# A nanobody against a probable nicotinate-nucleotide adenylyltransferase

The binder covered a patch of helices and loops, with hydrophobic side chains lying beside acidic ones, on a probable nicotinate-nucleotide adenylyltransferase from the Bacteroidota/Chlorobiota group. All structures and outcomes here were computed, and none was measured.

Target sequence: MKTNIGLFGGAFDPIHLGHVAVVDSLLHHPELDEVWVVPTFHPSHRDKATIPFDDRVRLCETVFRDAPKVKVQALEKYLPPPSYTLKTLEFLQNEHPDYDFILCMGEDSARSLHQWFGYEQIIEKHRIFVAQRSESHKSDYDSDVRFHIEVIDHPMIDISSTESRERIVMHKALDEFLPEPVLTYLKEHPTLFH

Starting nanobody: QVQLVETGGGLVQPGGSLRLSCTASGFISRFSFSTWYRQAPGKQRELVAVISQSGSSTNYTDSVRGRFTISRDNTKNMVYLQMNSLKPEDTAVYYCNVWLNTSWGQGTQVTVSS

Computed backbone of the complex, before any changes:
């Protein structure tokens, strides 16, 4: 029997509790054996990340250190640029022929999935899990994407998005929005976001 | 490893109330939310309510909003679910957990007779 790995990529610049909630949902999914968190070396939607790659990896490792079924993978810095998910999947599948990698993402990534490099190869070879809020509908995605994804209940997905946004106040939201290691990091780097 | 013990279930009539308690022991990180889930016979386990470690942030699934209240007492390492205006569709085994923990307690049965 093959081991099913949920592959959760992102910039994690920085990792926040929304990311942690997605990982929590994946860990409770009956078809996944492990969740691999893969920070992106060159985030595709900006010239550079705000937080250095090695720090983003370390923050993820600290956040998940007590979750033994979560593995943080720093592999993308060793792959040829640009950081394409298809290339990461190809590398991992070659390294682990006895694993099945299921690509996992949030709603925002799913909305642009059809534009990803190698999209057709990805959907041909890999199952795709999308963690979304219960009030969201597949009609928000490209018509082809809708036929190739499996929707997963996000723990925060069953919670009203309007109430969640109303609870986010900039100063309070940082304490209840970011994991404690991230809050400590930001205090040590106060000019990073100026 | 986190150990979870759920108590407070029972048989009630529609419109009744119950208060569930969750004791958690072991390491729990300071940023972890605590959750209540429920699982009706033949159904998948579903999220019911979440609460932040400080207790200042809560949320609920729509079917229980306004009827259930999640709370916590950090001095006792307890999380509670106050269930009011119970309906037959609330019948389930109720489980508590903390984020990122994959071990489950035995749960506590809530039965709302119709």
């Amino acid at each position: 029997m093959k081991t099913n790995i949920g592959l959760f990529g992102g910039a994690f610049d920085p990792i926040h509790l929304g990311h942690v909630a997605v990982v929590d949902s994946l860990l409770h999914h009956p078809e996944l054996d492990e969740v691999w968190v893969v920070p992106t070396f060159h985030p595709s939607h900006r010239d550079k990340a705000t937080i250095p790659f090695d720090d983003r990896v370390r923050l993820c490792e600290t956040v998940f250190r007590d979750a033994p079924k979560v593995k943080v993978q720093a592999l993308e810095k060793y792959l040829p640029p640009p950081s394409y998910t298809l290339k990461t999947l190809e590398f991992l599948q070659n390294e682990h022929p006895d694993y099945d990698f299921i690509l996992c993402m949030g709603e925002d990534s799913a909305r642009s999935l059809h534009q990803w490099f190698g999209y057709e190869q990805i959907i041909e070879k890999h199952r795709i899990f999308v963690a979304q809020r219960s009030e969201s509908h597949k009609s928000d995605y490209d018509s082809d994407v809708r036929f190739h994804i499996e929707v997963i209940d996000h723990p925060m997905i069953d919670i009203s998005s309007t109430e969640s946004r109303e609870r986010i106040v900039m100063h309070k939201a940082l304490d209840e929005f970011l994991p404690e290691p991230v809050l400590t990091y930001l205090k040590e780097h106060p000019t990073l976001f100026h | 490893q986190v150990q979870l013990v759920e108590t407070g279930g029972g048989l009630v009539q529609p419109g009744g109330s119950l208060r569930l308690s969750c004791t958690a022991s072991g390491f729990i990180s300071r940023f972890s939310f605590s959750t209540w889930y429920r699982q009706a016979p033949g159904k998948q386990r579903e999220l019911v309510a979440v609460i932040s470690q400080s207790g200042s942030s809560t949320n609920y699934t729509d079917s229980v909003r306004g009827r259930f209240t999640i709370s916590r007492d950090n001095t006792k390492n307890m999380v509670y679910l106050q269930m009011n205006s119970l309906k037959p569709e609330d019948t389930a085994v109720y489980y508590c957990n903390v984020w990122l923990n994959t071990s489950w307690g035995q749960g506590t049965q809530v039965t709302v007779s119709s």

Residues are numbered sequentially along each chain, without an antibody numbering scheme. A script chose the replacements, and each mutant was compared with its parent, the best design up to that point.

## 1. Ser52, Ser54, Asn59 and Thr102

Ser52 to Thr, Ser54 to Asp, Asn59 to Gly and Thr102 to Ser appeared to impair predicted binding severely. In the parent, both CDR2 serines hydrogen-bonded to the target's Glu176, Thr102 lay against its Leu27, and Asn59 had no lasting contact. The mutant could not be placed reliably, but Asp54 may have been repelled by the glutamate.

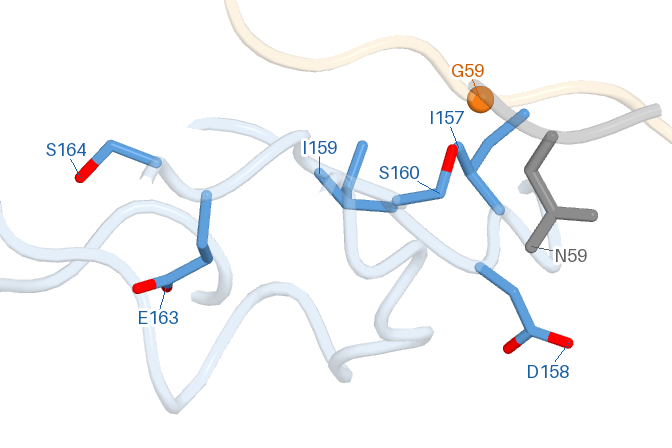
Asn59 to Gly near target Ile157, Asp158 and Ile159, with the old side chain gray, the new one orange and target residues blue. Each close-up shows one of several predicted models, with close polar atoms joined by dashes; the text counts only contacts that most of the models share.

## 2. Ser54, Ser56, Asn59 and Leu100

The mutant with Ser54 to Asn, Ser56 to Ala, Asn59 to Asp and Leu100 to Phe was expected to bind far less tightly. Leu100, in CDR3, had nestled among the target's Val20, Asp24, Leu27 and Phe64, its backbone hydrogen-bonded to Asp24. No dependable pose emerged. A rigid ring may have fitted poorly there, although both serines had also been partners of target Glu176.

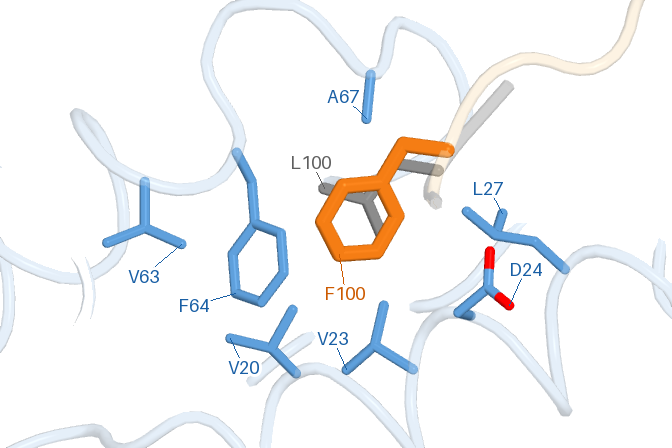
Leu100 to Phe among target Val20, Asp24, Leu27 and Phe64.

## 3. Phe27, Thr58, Asn97 and Leu100

Following Phe27 to Asn, Thr58 to Ser, Asn97 to Val and Leu100 to Val, predicted binding was greatly reduced, and the pose was uncertain. Phe27 had rested on the target's Asp66, Asn97 had grazed its His28, and Thr58 had no regular partner. Valine was perhaps too short to fill the space left by Leu100.

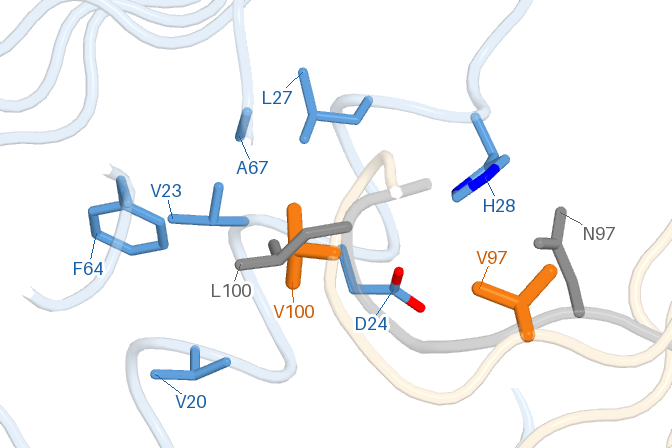
Leu100 to Val and Asn97 to Val, with target Val20, Asp24, His28 and Phe64.

## 4. Phe33, Ser57, Asn59 and Asn97

Phe33 to Leu, Ser57 to Thr, Asn59 to Ile and Asn97 to Lys yielded a much looser binder in the model, with no settled pose. Phe33, Ser57 and Asn97 had only brushed the target's Leu17, Glu176 and His28, respectively. Such marginal contacts did not explain the loss.

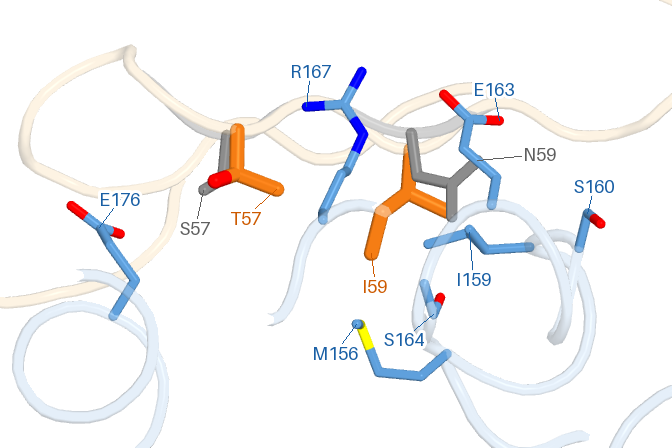
Asn59 to Ile and Ser57 to Thr, laid onto the parent's pose near target Met156, Ile159 and Glu176.

## 5. Arg30, Val50, Ser56 and Leu100

With Arg30 to Pro, Val50 to Gly, Ser56 to Leu and Leu100 to Met, computed affinity was badly compromised. Proline could not keep Arg30's salt bridge to the target's Glu180, nor leucine the side-chain hydrogen bond to its Glu176. Val50 had only skimmed target Met156. Without a credible pose, the cause stayed open, and the starting design remained the parent.

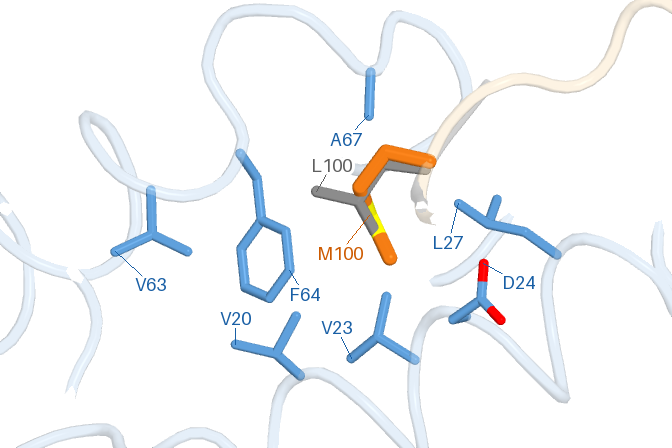
Leu100 to Met beside target Val20, Val23, Leu27 and Phe64.

## 6. Ser54 and Asn97

The mutant carrying Ser54 to Leu and Asn97 to Pro was predicted to bind worse. Leu54 leaned on the target's Asp175 and Glu176 and hydrogen-bonded to the latter through its backbone, while Pro97 still grazed target His28. The binder shifted, bringing Val50 onto target Ile157 and taking Phe27 off Asp66. Leucine may have been a poor substitute for a hydroxyl beside acidic residues.

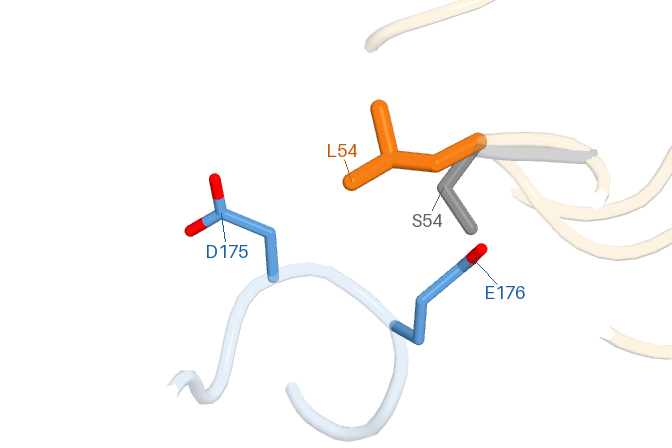
Ser54 to Leu beside target Asp175 and Glu176, with the parent laid onto the new pose.

## 7. Phe31, Ser56, Thr58 and Asn97

Phe31 to Leu, Ser56 to His, Thr58 to Val and Asn97 to Asp appeared to weaken modelled binding. Phe31, in CDR1, had covered the target's Leu17, Val63, Pro179 and Pro181, and leucine offered less hydrophobic surface for that patch. This was only a possible cause, since the pose was unresolved.

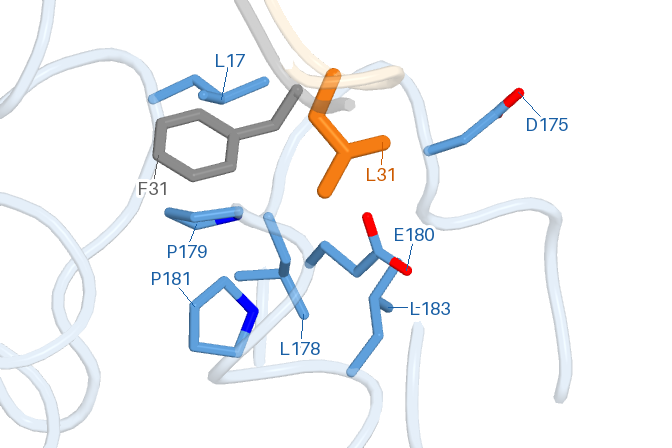
Phe31 to Leu near target Leu17, Pro179 and Pro181.

## 8. Ile28, Phe33, Ser56 and Trp99

The mutant with Ile28 to Arg, Phe33 to Tyr, Ser56 to Gly and Trp99 to Phe was expected to bind more tightly, and became the parent. Tyr33 settled against the target's Leu17 and Ile157, where Phe33 had only brushed Leu17. Phe99 kept Trp99's contacts with target Val20, Ala21 and Asp24 but exchanged Leu17 for Ile157. The smaller ring may have made room for its neighbour.

Arg28 had no steady partner, and Gly56 lost the hydrogen bond to target Glu176. The binder's Phe27, Phe31 and Tyr37 also let go of target Asp66, Val63 and His28, respectively.

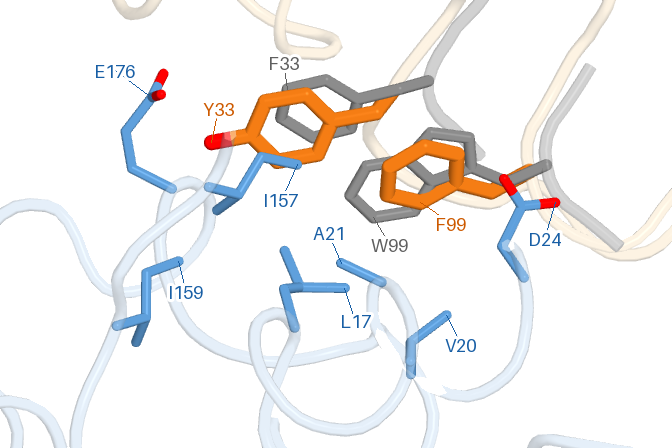
Trp99 to Phe and Phe33 to Tyr, with target Leu17, Val20, Ala21, Asp24 and Ile157.

## 9. Tyr33 and Phe99

Following Tyr33 to Phe and Phe99 to Trp, predicted binding was reduced. Phe33 still reached the target's Leu17 and Ile157, while Trp99 returned to Leu17 and left Ile157. Arg30 gained contact with target Glu180. This double reversal showed that the Tyr33 and Phe99 pair mattered, without separating their contributions.

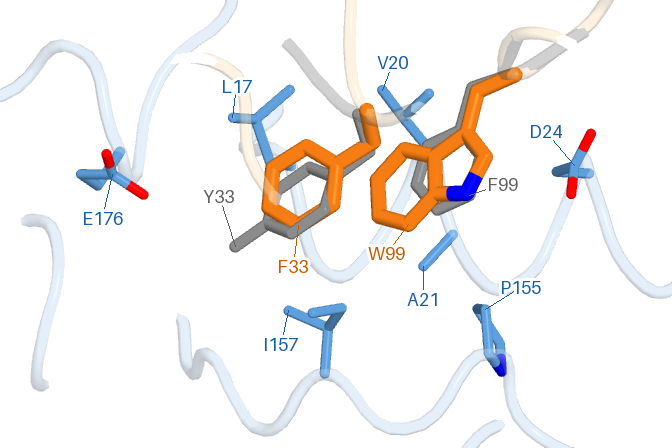
Phe99 to Trp and Tyr33 to Phe near target Leu17, Val20 and Ile157.

## 10. Ser29, Tyr33, Phe99 and Leu100

Ser29 to Asp, Tyr33 to Phe, Phe99 to Gly and Leu100 to Tyr yielded a far looser predicted binder that could not be positioned with confidence. Glycine removed the ring covering the target's Val20, Ala21 and Ile157, and tyrosine put a bulky, polar-tipped group where leucine had met its Val23 and Phe64. Either could have disrupted the hydrophobic core of the interface.

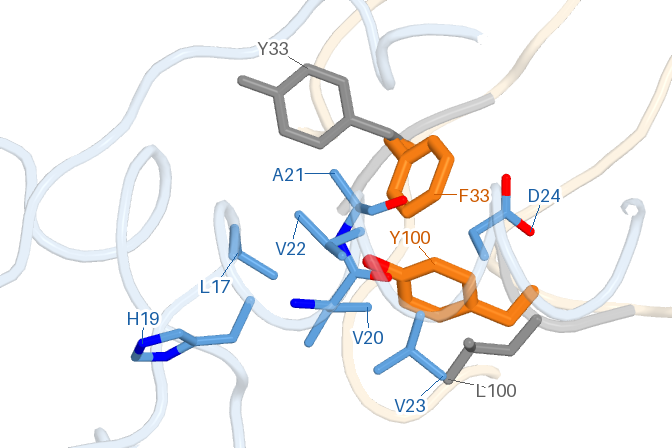
Leu100 to Tyr and Tyr33 to Phe, laid onto the parent's pose near target Leu17, Val20, Val23 and Asp24.

## 11. Ser29, Ser32, Tyr33 and Ser52

With Ser29 to Lys, Ser32 to Trp, Tyr33 to Ile and Ser52 to Lys, computed affinity was compromised. Lys29 and Trp32 found no stable partners, while Ile33 kept the target's Leu17 and Ile157. Lys52 lay on Ile157 and bonded to the backbone of target Glu176. Arg28 and Leu100 gained target Asp66 and Leu27, but Phe99 lost Val20, suggesting a less snug core.

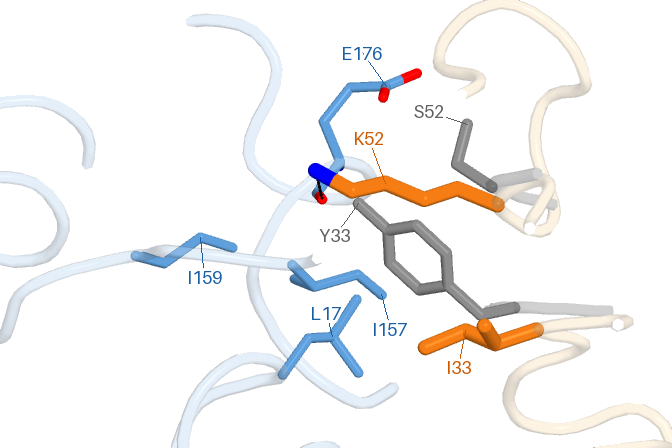
Tyr33 to Ile and Ser52 to Lys, with target Leu17, Ile157, Ile159 and Glu176.

## 12. Tyr33, Ser57, Leu100 and Thr102

The mutant carrying Tyr33 to Phe, Ser57 to Asn, Leu100 to Trp and Thr102 to Met was predicted to bind much worse. Phe33 kept its packing, and Trp100 added the target's Leu27 and Ala67 to leucine's contacts. However, Asn57 lost the hydrogen bond to target Glu176, and Met102 lay on His28 instead of Leu27. The extra contacts did not rescue the mutant, perhaps because tryptophan crowded the site.

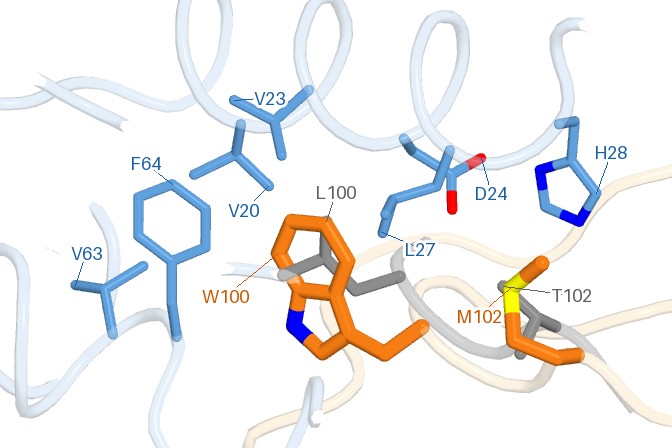
Leu100 to Trp and Thr102 to Met, with target Val23, Leu27, His28 and Phe64.

## 13. Val50, Ser52, Phe99 and Asn101

Val50 to Phe, Ser52 to Arg, Phe99 to Tyr and Asn101 to Tyr appeared to impair predicted binding heavily, leaving no trustworthy pose. Every replacement added bulk. Arg52 may have crowded the target's Glu176, and Tyr99 may have pushed a hydroxyl into the largely nonpolar surface around its Val20 and Ile157.

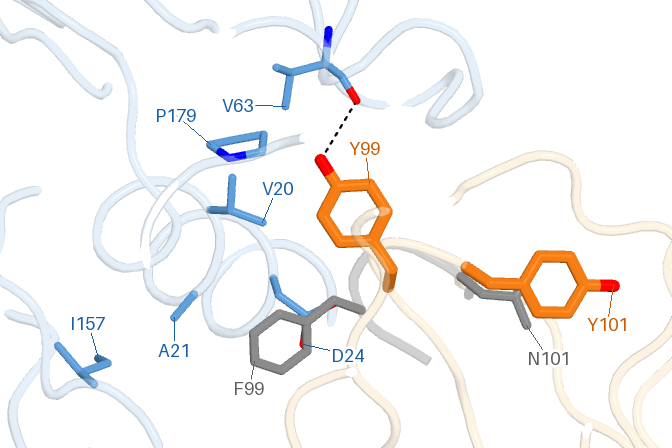
Phe99 to Tyr and Asn101 to Tyr, with target Val20, Ala21, Asp24 and Ile157.

## 14. Ser29, Phe31, Ser32 and Ser52

The mutant with Ser29 to Trp, Phe31 to Trp, Ser32 to Phe and Ser52 to Gly was expected to bind more tightly, and was carried forward. Phe31 had no steady contact in the parent, whereas Trp31 spread over the target's Thr62, Arg65, Glu180 and Pro181. Phe32 reached target Val20, Val63 and Pro179, where serine had only skimmed Leu17. Trp29 stayed unengaged.

Gly52 and Ser57 lost their hydrogen bonds to target Glu176, but Tyr33 bonded to its backbone and reached Ile159, while Gln53 bonded to the backbone of target Asp175. Wider aromatic coverage probably helped, although no replacement was tested separately.

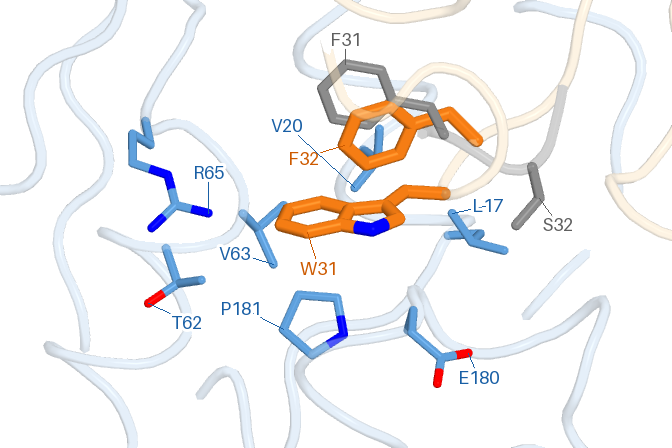
Phe31 to Trp and Ser32 to Phe, with target Val20, Thr62, Val63, Glu180 and Pro181.

## 15. Phe27 and Thr58

Following Phe27 to Arg and Thr58 to Pro, predicted binding was enhanced, and both replacements were kept. Phe27 had only grazed the target's Asp66, and neither new residue touched the target consistently. Gln53 gained a backbone hydrogen bond to target Glu176, while Ser54, Gly55 and Ser57 lost contacts with it. Proline may have reshaped CDR2, but the contacts did not explain the gain.

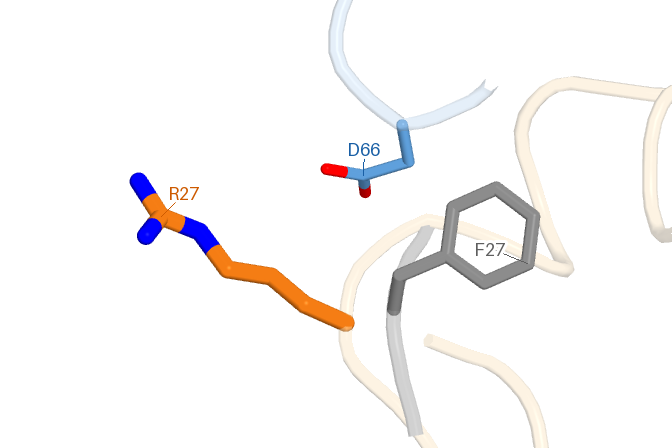
Phe27 to Arg near target Asp66.

## The final design

The best design combined the replacements of mutants 8, 14 and 15. It had a confidently modelled interface and was predicted to bind far better than the start.

Final nanobody: QVQLVETGGGLVQPGGSLRLSCTASGRRWRWFYSTWYRQAPGKQRELVAVIGQSGGSPNYTDSVRGRFTISRDNTKNMVYLQMNSLKPEDTAVYYCNVFLNTSWGQGTQVTVSS

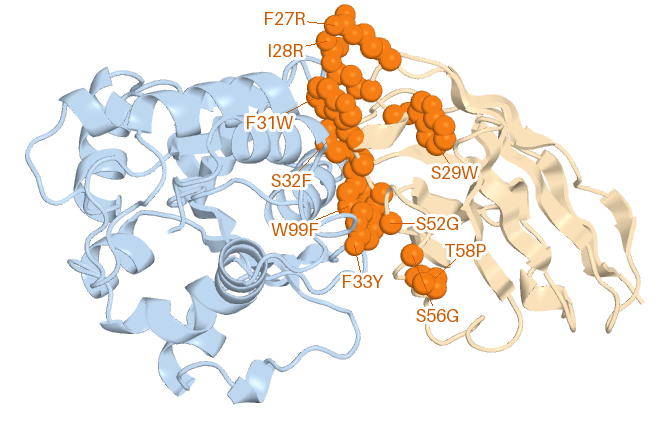
The final complex, with the target pale blue, the binder pale orange and side chains that differ from the start as orange spheres.

## What the predictions favored

The predictions favored aromatic side chains over the target's hydrophobic surface: Trp31 on Thr62 and Pro181, Phe32 on Val20 and Val63, Tyr33 on Leu17, Ile157 and Ile159, and Phe99 on Val20, Ala21 and Ile157. Leu100 sat against target Val23 and Phe64, with its backbone bonded to Asp24. Framework Leu47 and Trp104 covered target Pro155 and His28, respectively.

The acidic rim took hydrogen-bond donors and positive charge. In the final model, Gln53, Ser54 and Gly56 bonded to the target's Glu176, largely through their backbones, and Trp31 bonded to its Glu180. Arg28 formed a salt bridge with target Asp66 despite the nearby Arg65.

The predictions argued against replacing Leu100 or Asn97, exchanging Phe99 for glycine, tyrosine or tryptophan, and putting anything larger than serine at binder positions 52, 54 or 56. These cautions remained tentative, because every such replacement came with others.